# Side-chain swaps in a nanobody against a thioredoxin domain protein

The target was a thioredoxin domain-containing protein from Aquificaceae, possibly a single domain of it: MWEGFEELTDKDIYDRAISGDKPAVVIFIKPEDPENERWFSLFSRLQRLYGDKVNFFYMDTSKTTSYQDLGIFVFPTVLYFRDTMELDRHDYFPSEEEVERSIRRLLRL

The starting nanobody, numbered sequentially along its chain: EVQLVESGGGLVQTGDSLRLSCAASGSTSSIKVMAWFRQAPGKQRELVARVNSGGNTKYADFAKVRFTISRDTAKQTVYLQMSSLRPEDTAVYYCAVAIGGRAYWGQGTQVTVSS

Computed backbone of the complex, before any changes:
């Protein structure tokens, strides 16, 4: 389902997303959640527009525990990282405008 | 740094109501989400409800009818109004907040519902 998105593990989320060389969008999911399809559809559109400047990842929370320390209480949740800082999050299904606004914050636009 | 203080737990009878409070203090202006969790003996901790910075709420299925989460932004306090309490609601109730990619947890308040 998450074509074009790289899957993160507990071992690599810090180096690849939180402190990565590009800003990151990380979507935390539970597998088989019916919400995943519309979240993927939305973020795939943004990945096509910004994927050369922003890395897009997902994390399967049935296999990982990093979401606990990040204060993610509901799923899906998306977090936006730049230079070790979480600049934004959505723990509800955001509009495309809301996502683009958060991505522009990551890019300092 | 954020400190969380829960209050309002206690021993009550089946059918009673309780209001739990959790006051956040410290660097609270960046709180993104406030939530209540509970943990019964021998069970995993489970979400009861959360309220985000926009005021939107989500509830676990068992809580949707009987429990209400709310937030007083001026006091940076989250509440859980529990109605029609049952013995299966007996648990330690924890307040949690999400700030800057970190979770902070309170120490918990015991709720015991006798038959």
């Amino acid at each position: 389902m998450w074509e074009g998105f790289e899957e993160l593990t507990d071992k690599d989320i810090y180096d690849r997303a939180i402190s990565g060389d590009k800003p990151a969008v990380v979507i935390f999911i539970k597998p088989e959640d019916p919400e995943n399809e519309r979240w993927f559809s939305l973020f795939s559109r943004l990945q096509r527009l910004y994927g050369d400047k922003v890395n897009f990842f997902y994390m399967d929370t049935s296999k990982t525990t990093s979401y606990q320390d990040l204060g993610i209480f509901v799923f899906p949740t998306v977090l936006y990282f730049r230079d070790t800082m979480e600049l934004d999050r959505h723990d509800y299904f955001p509009s495309e405008e809301e996502v683009e606004r958060s991505i522009r914050r990551l890019l300092r636009l | 740094e954020v400190q969380l203080v829960e209050s309002g737990g206690g021993l009550v009878q089946t059918g009673d109501s309780l209001r739990l409070s959790c006051a956040a203090s410290g660097s609270t202006s960046s709180i993104k989400v406030m939530a209540w969790f509970r943990q019964a003996p021998g069970k995993q901790r489970e979400l009861v409800a959360r309220v985000n910075s926009g005021g939107n709420t989500k509830y676990a299925d068992f809580a949707k009818v009987r429990f209400t989460i709310s937030r007083d932004t001026a006091k940076q306090t989250v509440y859980l109004q529990m109605s029609s309490l049952r013995p299966e609601d007996t648990a330690v109730y924890y307040c949690a907040v999400a700030i800057g990619g970190r979770a902070y947890w309170g120490q918990g308040t015991q709720v015991t519902v006798s038959s």

Every structure and binding effect described here was predicted by computation, not measured.

## 1. N52F and A96P

The binder's Asn52, in CDR2, hydrogen-bonded to target Asp91, and its Ala96, in CDR3, lay against target Phe73. Predicted affinity after the two swaps was greatly reduced, and the starting design remained the baseline. The variant could not be placed reliably on the target. Phenylalanine cannot replace the hydrogen bond, and proline may distort the backbone leading into CDR3, so either could have been responsible.

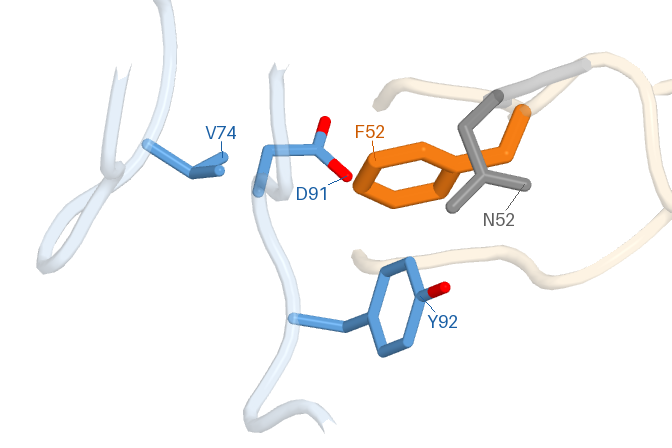
N52F laid onto the baseline pose, with the old side chain gray, the new one orange, and target Val74, Asp91 and Tyr92 blue. The close-ups each come from a single predicted structure, whose polar contacts are dashed; a bond that most other predictions lack is treated as absent in the text.

## 2. K58I, V97P and R102K

Binder Lys58, in CDR2, touched target Val74 and hydrogen-bonded to the backbone of target Asp91. In CDR3, Val97 grazed target Phe73, and Arg102 brushed target Asp69, Leu70 and Gly71. The binder's predicted hold became much looser, with no dependable model of the complex. Isoleucine lacks lysine's amino group and proline restricts the backbone, but the effects could not be separated.

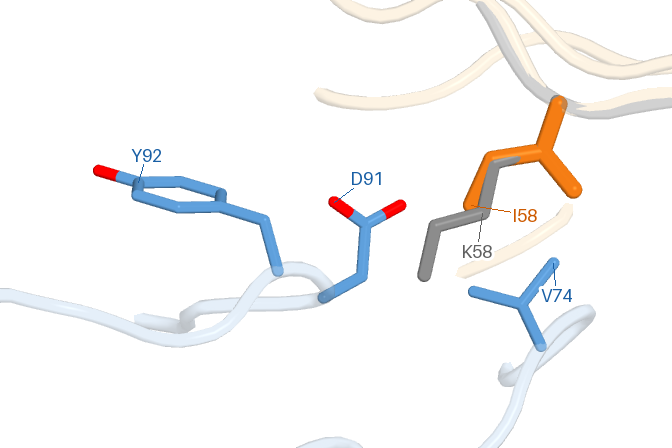
K58I laid onto the baseline pose, with target Val74, Asp91 and Tyr92.

## 3. R50H and A103T

Binder Arg50, in CDR2, rested against target Asp91, forming a salt bridge with it and a hydrogen bond to its backbone. Binder Ala103, in CDR3, shared a backbone-to-backbone hydrogen bond with target Asp69. Predicted binding suffered badly, and the binding mode became uncertain. Histidine, shorter and mostly neutral, is probably a poor substitute in a salt bridge, though the branched threonine may also have mattered.

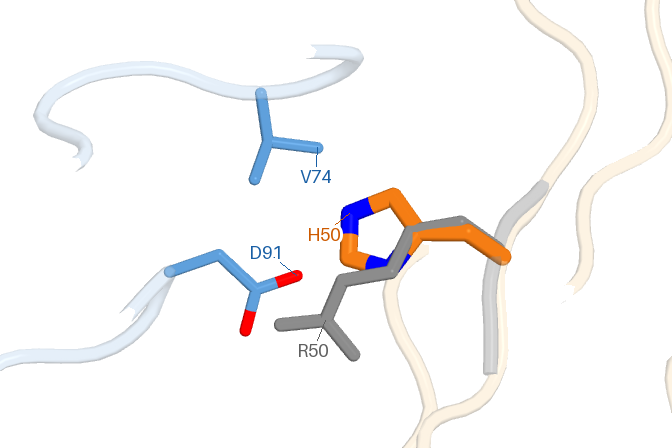
R50H laid onto the baseline pose, with target Val74 and Asp91.

## 4. R50G, V97A and A98P

This variant changed the binder's Arg50, partner of target Asp91; its Val97, at the fringe of target Phe73; and its Ala98, which lay against target Gly71 and Phe73. Predicted affinity fell sharply, and no trustworthy complex emerged. Glycine removed the salt-bridging side chain altogether, while proline may have bent CDR3 where it met the aromatic ring.

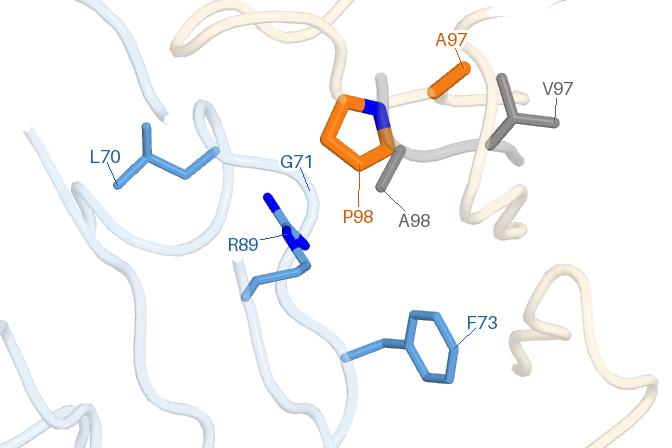
A98P and V97A, with target Leu70, Gly71, Phe73 and Arg89.

## 5. N52S, G100S and G101H

Binder Asn52 hydrogen-bonded to target Asp91. In CDR3, Gly100 skimmed target Glu86, and Gly101 bonded to it through the backbone. The modelled hold was much looser, and the binder's position was unresolved. Serine at 52 may have been too short to reach the aspartate, or the loop may have needed a glycine's flexibility.

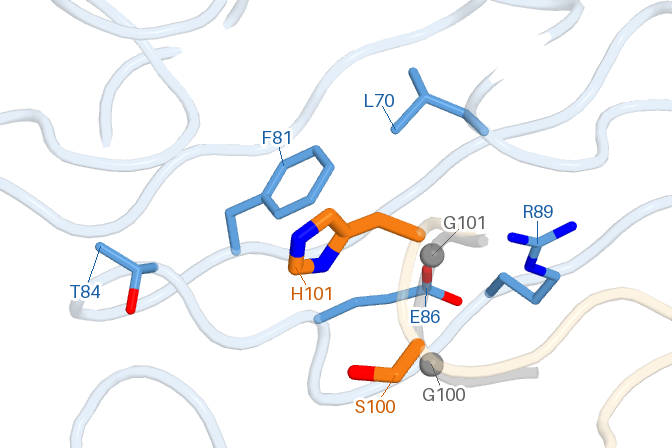
G101H and G100S, with target Leu70, Phe81, Thr84, Glu86 and Arg89.

## 6. K58W, A98W and G101R

Binder Lys58 met target Val74 and Asp91, binder Ala98 met target Gly71 and Phe73, and binder Gly101 hydrogen-bonded to target Glu86. With all three enlarged, predicted binding suffered severely, and no credible placement was found. Crowding was a plausible cause, particularly where tryptophan replaced an alanine already in contact with the target.

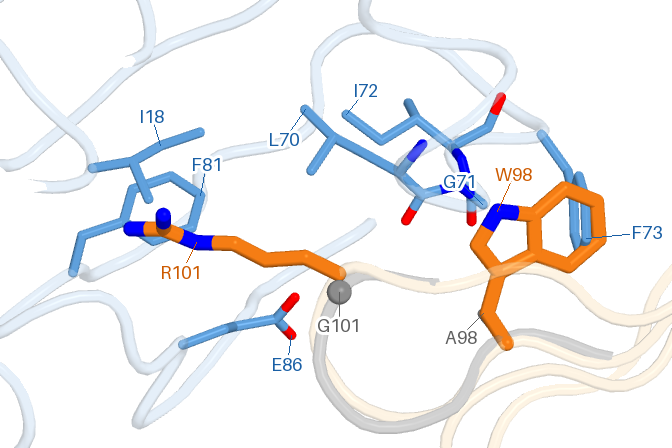
A98W and G101R laid onto the baseline pose, with target residues including Leu70, Gly71, Phe73 and Glu86.

## 7. S29F, S30G and K32R

All three swaps lay in the binder's CDR1. Ser29 and Ser30 had no persistent contact with the target, and Lys32 only grazed target Arg89. Predicted affinity improved, and this variant became the baseline.

Binder Arg32 formed a salt bridge with target Glu86, hydrogen-bonded to the backbone of target Glu86 and Leu87, and lay against Glu86 and Arg89 on the same strand. Its broad guanidinium group can serve several acceptors at once, which probably outweighed the like charge of Arg89. Binder Phe29 and Gly30 stayed clear of the target, although an indirect contribution could not be excluded.

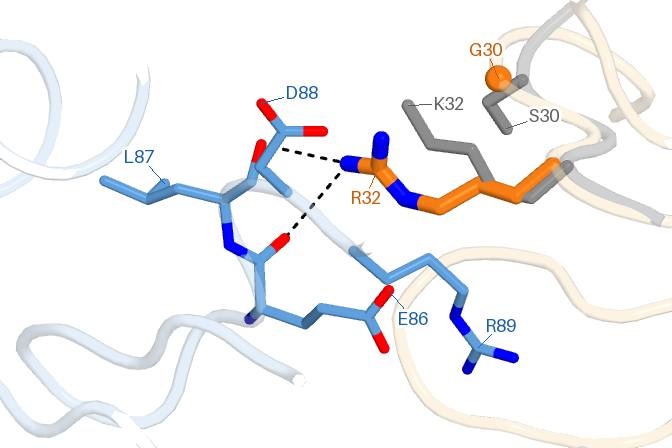
K32R and S30G, with target Glu86, Leu87, Asp88 and Arg89.

## 8. R32V, A96S and R102A

Binder Arg32 gripped the target strand around Glu86, binder Ala96 touched target Phe73, and binder Arg102 brushed target Asp69 to Gly71. The predicted hold was looser. The binder's Ser96 and Ala102 kept their predecessors' contacts, whereas Val32 retained only the contact with target Arg89. The lost salt bridge and hydrogen bonds were the likeliest cause.

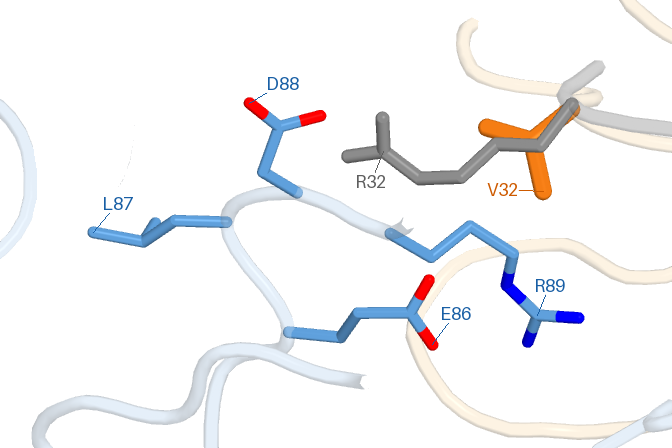
R32V, with target Glu86, Leu87, Asp88 and Arg89.

## 9. R50K

This lone swap kept the positive charge with which binder Arg50 engaged target Asp91. Predicted binding suffered greatly, and the complex could no longer be modelled with confidence. Charge alone was evidently insufficient. Arginine's reach and flat array of donors probably let it hold the aspartate's side chain and backbone together.

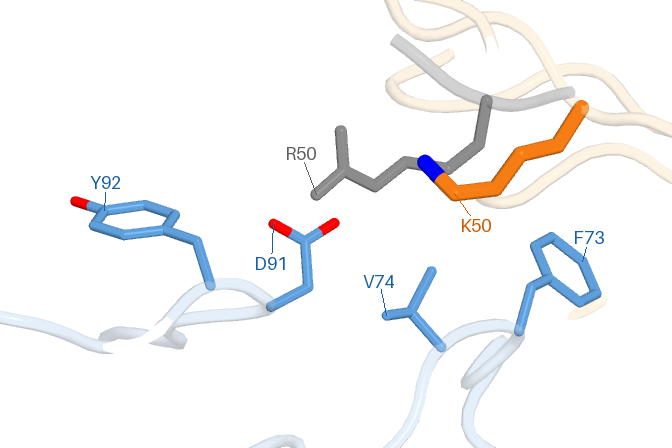
R50K, with target Phe73, Val74, Asp91 and Tyr92.

## 10. N56Q and G100S

Binder Asn56, in CDR2, just reached target Tyr92, and binder Gly100 skimmed target Glu86. Predicted affinity improved greatly, and both swaps entered the baseline.

Gln56, longer by a methylene group, settled against the tyrosine, while Ser100 remained marginal. The new packing was the apparent source of the gain, though neither swap was tested alone. Binder Lys58 lost its hydrogen bond to the backbone of target Asp91, suggesting that this bond was dispensable. G100S had also appeared in variant 5, whose decline now pointed toward its other swaps.

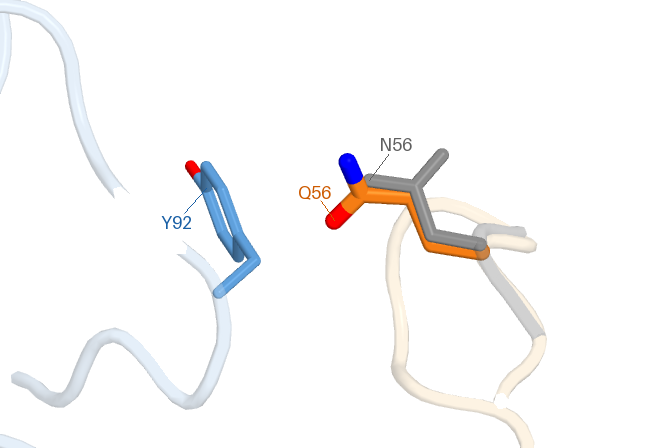
N56Q, with target Tyr92.

## 11. R32L, A96W and A98G

Binder Arg32 held target Glu86, while binder Ala96 and Ala98 both met target Phe73, the latter also touching Gly71. The computed hold was far looser, with no reliable arrangement of the two chains. Leucine could not form the salt bridge, and adding bulk at 96 while stripping it from 98 probably spoiled the fit around the ring.

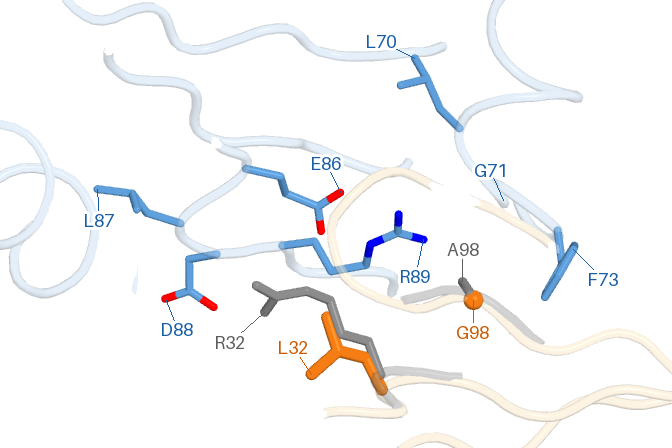
R32L and A98G laid onto the baseline pose, with target residues including Gly71, Phe73, Glu86 and Arg89.

## 12. R50W

Tryptophan alone replaced binder Arg50, the salt-bridge partner of target Asp91. Predicted binding suffered heavily, and the binder's placement became doubtful. The indole offered size and a hydrogen-bond donor, but this site appeared to require arginine's charge and shape together.

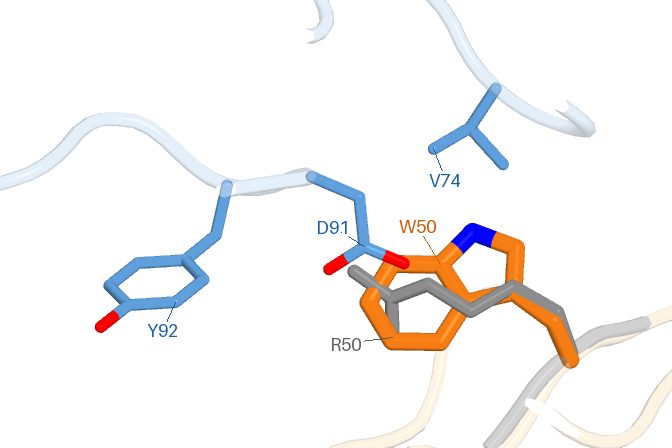
R50W laid onto the baseline pose, with target Val74, Asp91 and Tyr92.

## 13. R32H and G101Q

Both binder positions engaged target Glu86, Arg32 through its side chain and Gly101 through its backbone. Predicted affinity was reduced.

Binder Gln101 kept the backbone bond, added a hydrogen bond to the backbone of target Thr84, and lay against target Leu70, Phe81 and Glu86. Binder His32 hydrogen-bonded to Glu86 and touched target Arg89, but made no salt bridge. The added contacts apparently did not repay the loss of arginine, or carried a cost of their own.

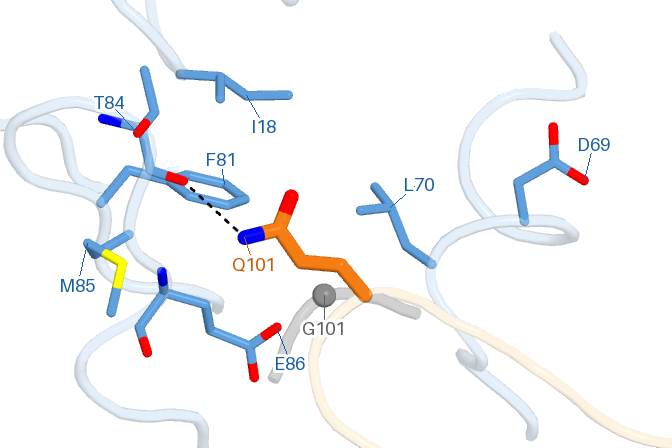
G101Q, with target residues including Leu70, Phe81, Thr84 and Glu86.

## 14. R32Y, G101P and R102G

The binder's Arg32 and Gly101 both bonded to target Glu86, and its Arg102 brushed target Asp69 to Gly71. The predicted hold was much looser.

Tyr32 hydrogen-bonded to Glu86 and touched target Arg89 without a salt bridge. Pro101, which has no backbone amide hydrogen to donate, lost steady contact with the target, and Gly102 stayed peripheral. Weakening Glu86's attachment to both loops may explain the size of the drop.

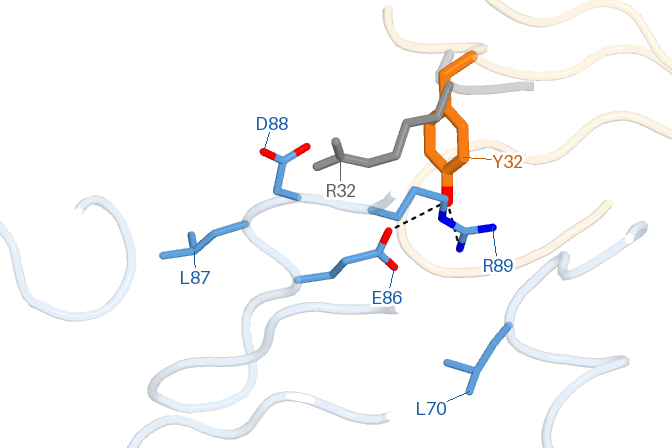
R32Y, with target Leu70, Glu86, Leu87, Asp88 and Arg89.

## 15. R102Y

Binder Arg102 made only glancing contact with target Asp69, Leu70 and Gly71. With tyrosine in its place, predicted binding suffered. Tyr102 brushed the same residues, so the contacts did not explain the result. A loss of longer-range attraction to the target's acidic groups was one possibility.

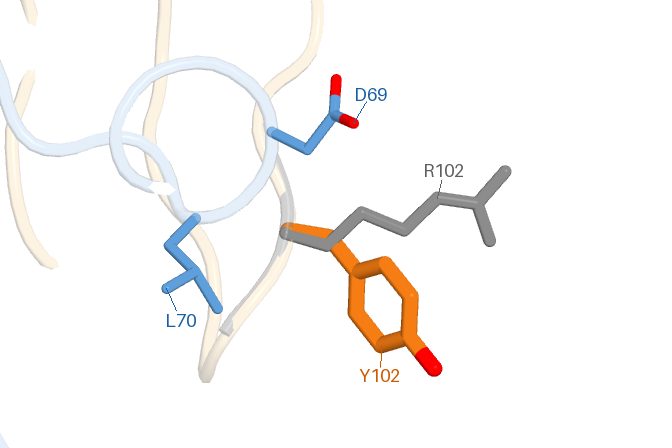
R102Y, with target Asp69 and Leu70.

## 16. R50L and G101N

Binder Arg50 paired with target Asp91, and the backbone of binder Gly101 bonded to target Glu86. Predicted affinity was greatly reduced, and no convincing complex was obtained. Leucine offers a carboxylate neither charge nor hydrogen bonds, making it the stronger suspect, though this variant could not clear the asparagine.

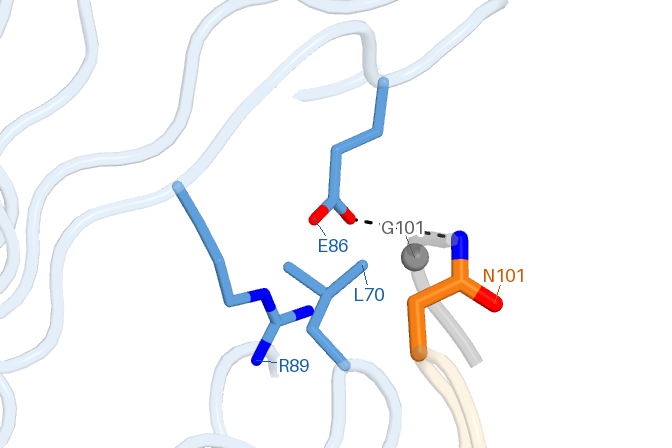
G101N, with target Leu70, Glu86 and Arg89.

## 17. R50L

Here leucine replaced binder Arg50, opposite target Asp91, with binder Gly101 left intact. The modelled hold was far looser, and the binding mode was again undefined. R50L was therefore enough to account for the preceding decline, probably because it deprived the aspartate of its charged partner.

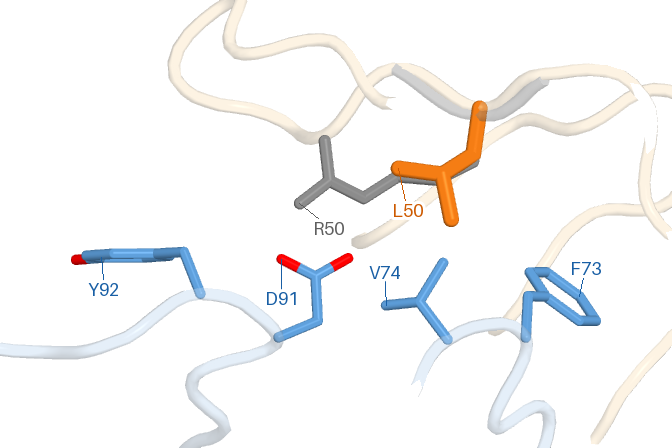
R50L laid onto the baseline pose, with target Phe73, Val74, Asp91 and Tyr92.

## 18. I99A

Binder Ile99, in CDR3, had no lasting contact with the target. Predicted binding improved with alanine there, and the variant became the baseline.

Ala99 made no steady contact either, but other binder residues adjusted. Arg32 gained a salt bridge with target Asp88 and recovered a hydrogen bond to the backbone of target Leu87, while giving up its packing against Glu86. Ala103 came to rest against target Asp69. Removing the branched side chain may have let CDR1 and CDR3 settle more favorably.

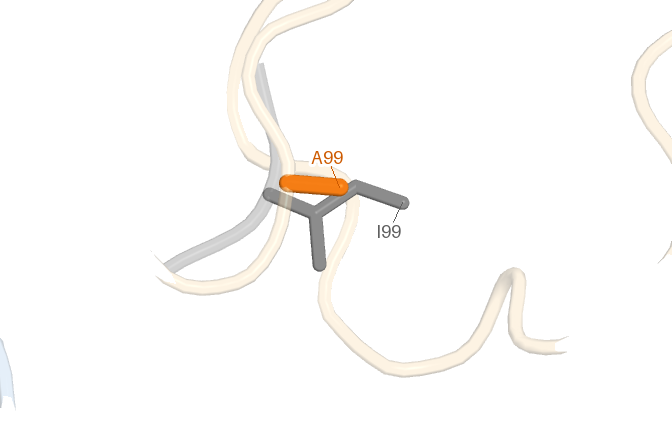
I99A, with no target residue close enough to be drawn.

## 19. R32H and A96V

Binder Arg32 now formed salt bridges with target Glu86 and Asp88, and binder Ala96 lay against target Phe73. Predicted affinity dropped steeply, and the baseline stood.

His32 hydrogen-bonded to Glu86 and touched it and Arg89, but the salt bridges and the bonds to the target backbone were gone. Val96 still met Phe73, while binder Ala103 lost its packing against target Asp69. Losing arginine probably did much of the damage, and valine's bulk may have added to it by shifting CDR3.

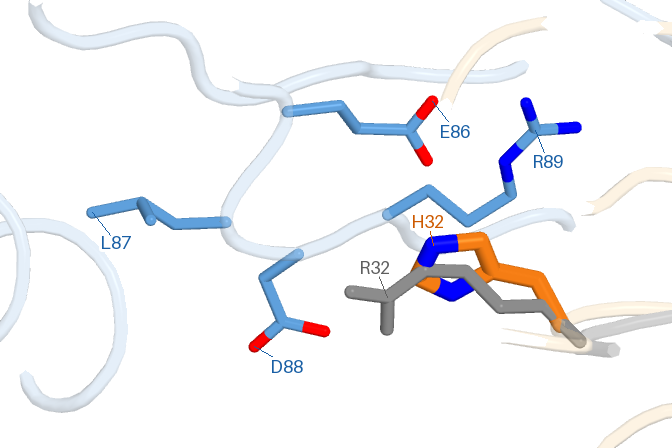
R32H, with target Glu86, Leu87, Asp88 and Arg89.

## The resulting design

Variant 18 was the best overall, carrying S29F, S30G, K32R, N56Q, I99A and G100S. It was predicted to bind far better than the starting design, with a confidently modelled interface.

Its sequence: EVQLVESGGGLVQTGDSLRLSCAASGSTFGIRVMAWFRQAPGKQRELVARVNSGGQTKYADFAKVRFTISRDTAKQTVYLQMSSLRPEDTAVYYCAVAASGRAYWGQGTQVTVSS

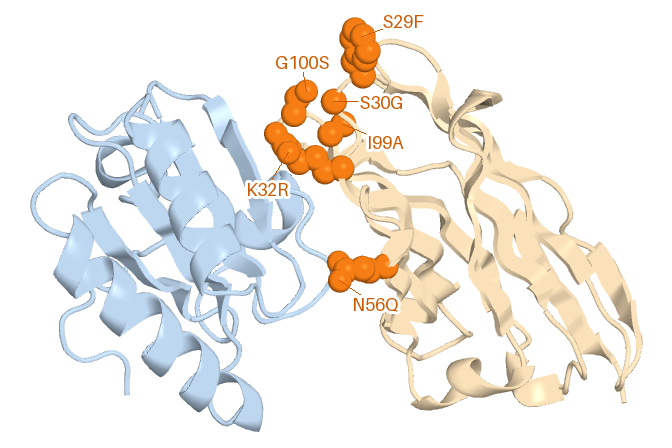
The whole final complex, with the target pale blue, the binder pale orange, and side chains that differ from the start as orange spheres.

## What the target wants from a binder

The predictions favored an arginine at each of two acidic sites. Binder Arg50, supported by Asn52, held target Asp91, and no replacement was tolerated, even lysine. Binder Arg32 engaged the side chains and backbone of the target strand from Glu86 to Asp88, and every variant that replaced it fared worse.

Between these sites, target Phe73 sat against the binder's Val33, Ala35, framework Phe37, Ala96 and Ala98, a nonpolar surface built mostly from small side chains. At the edges, the models favored binder Gln56 against target Tyr92, retained binder Lys58 against target Val74, and kept binder Ala103 bonded through its backbone to target Asp69. Alanine was preferred to isoleucine at binder position 99, and arginine to tyrosine at 102, although neither position made close contact.

The predictions argued chiefly against replacing Arg32 or Arg50. They also cautioned against prolines in CDR3, bulk at binder positions 96 and 98, and changes to Asn52 or Gly101, though those swaps were only tested alongside others.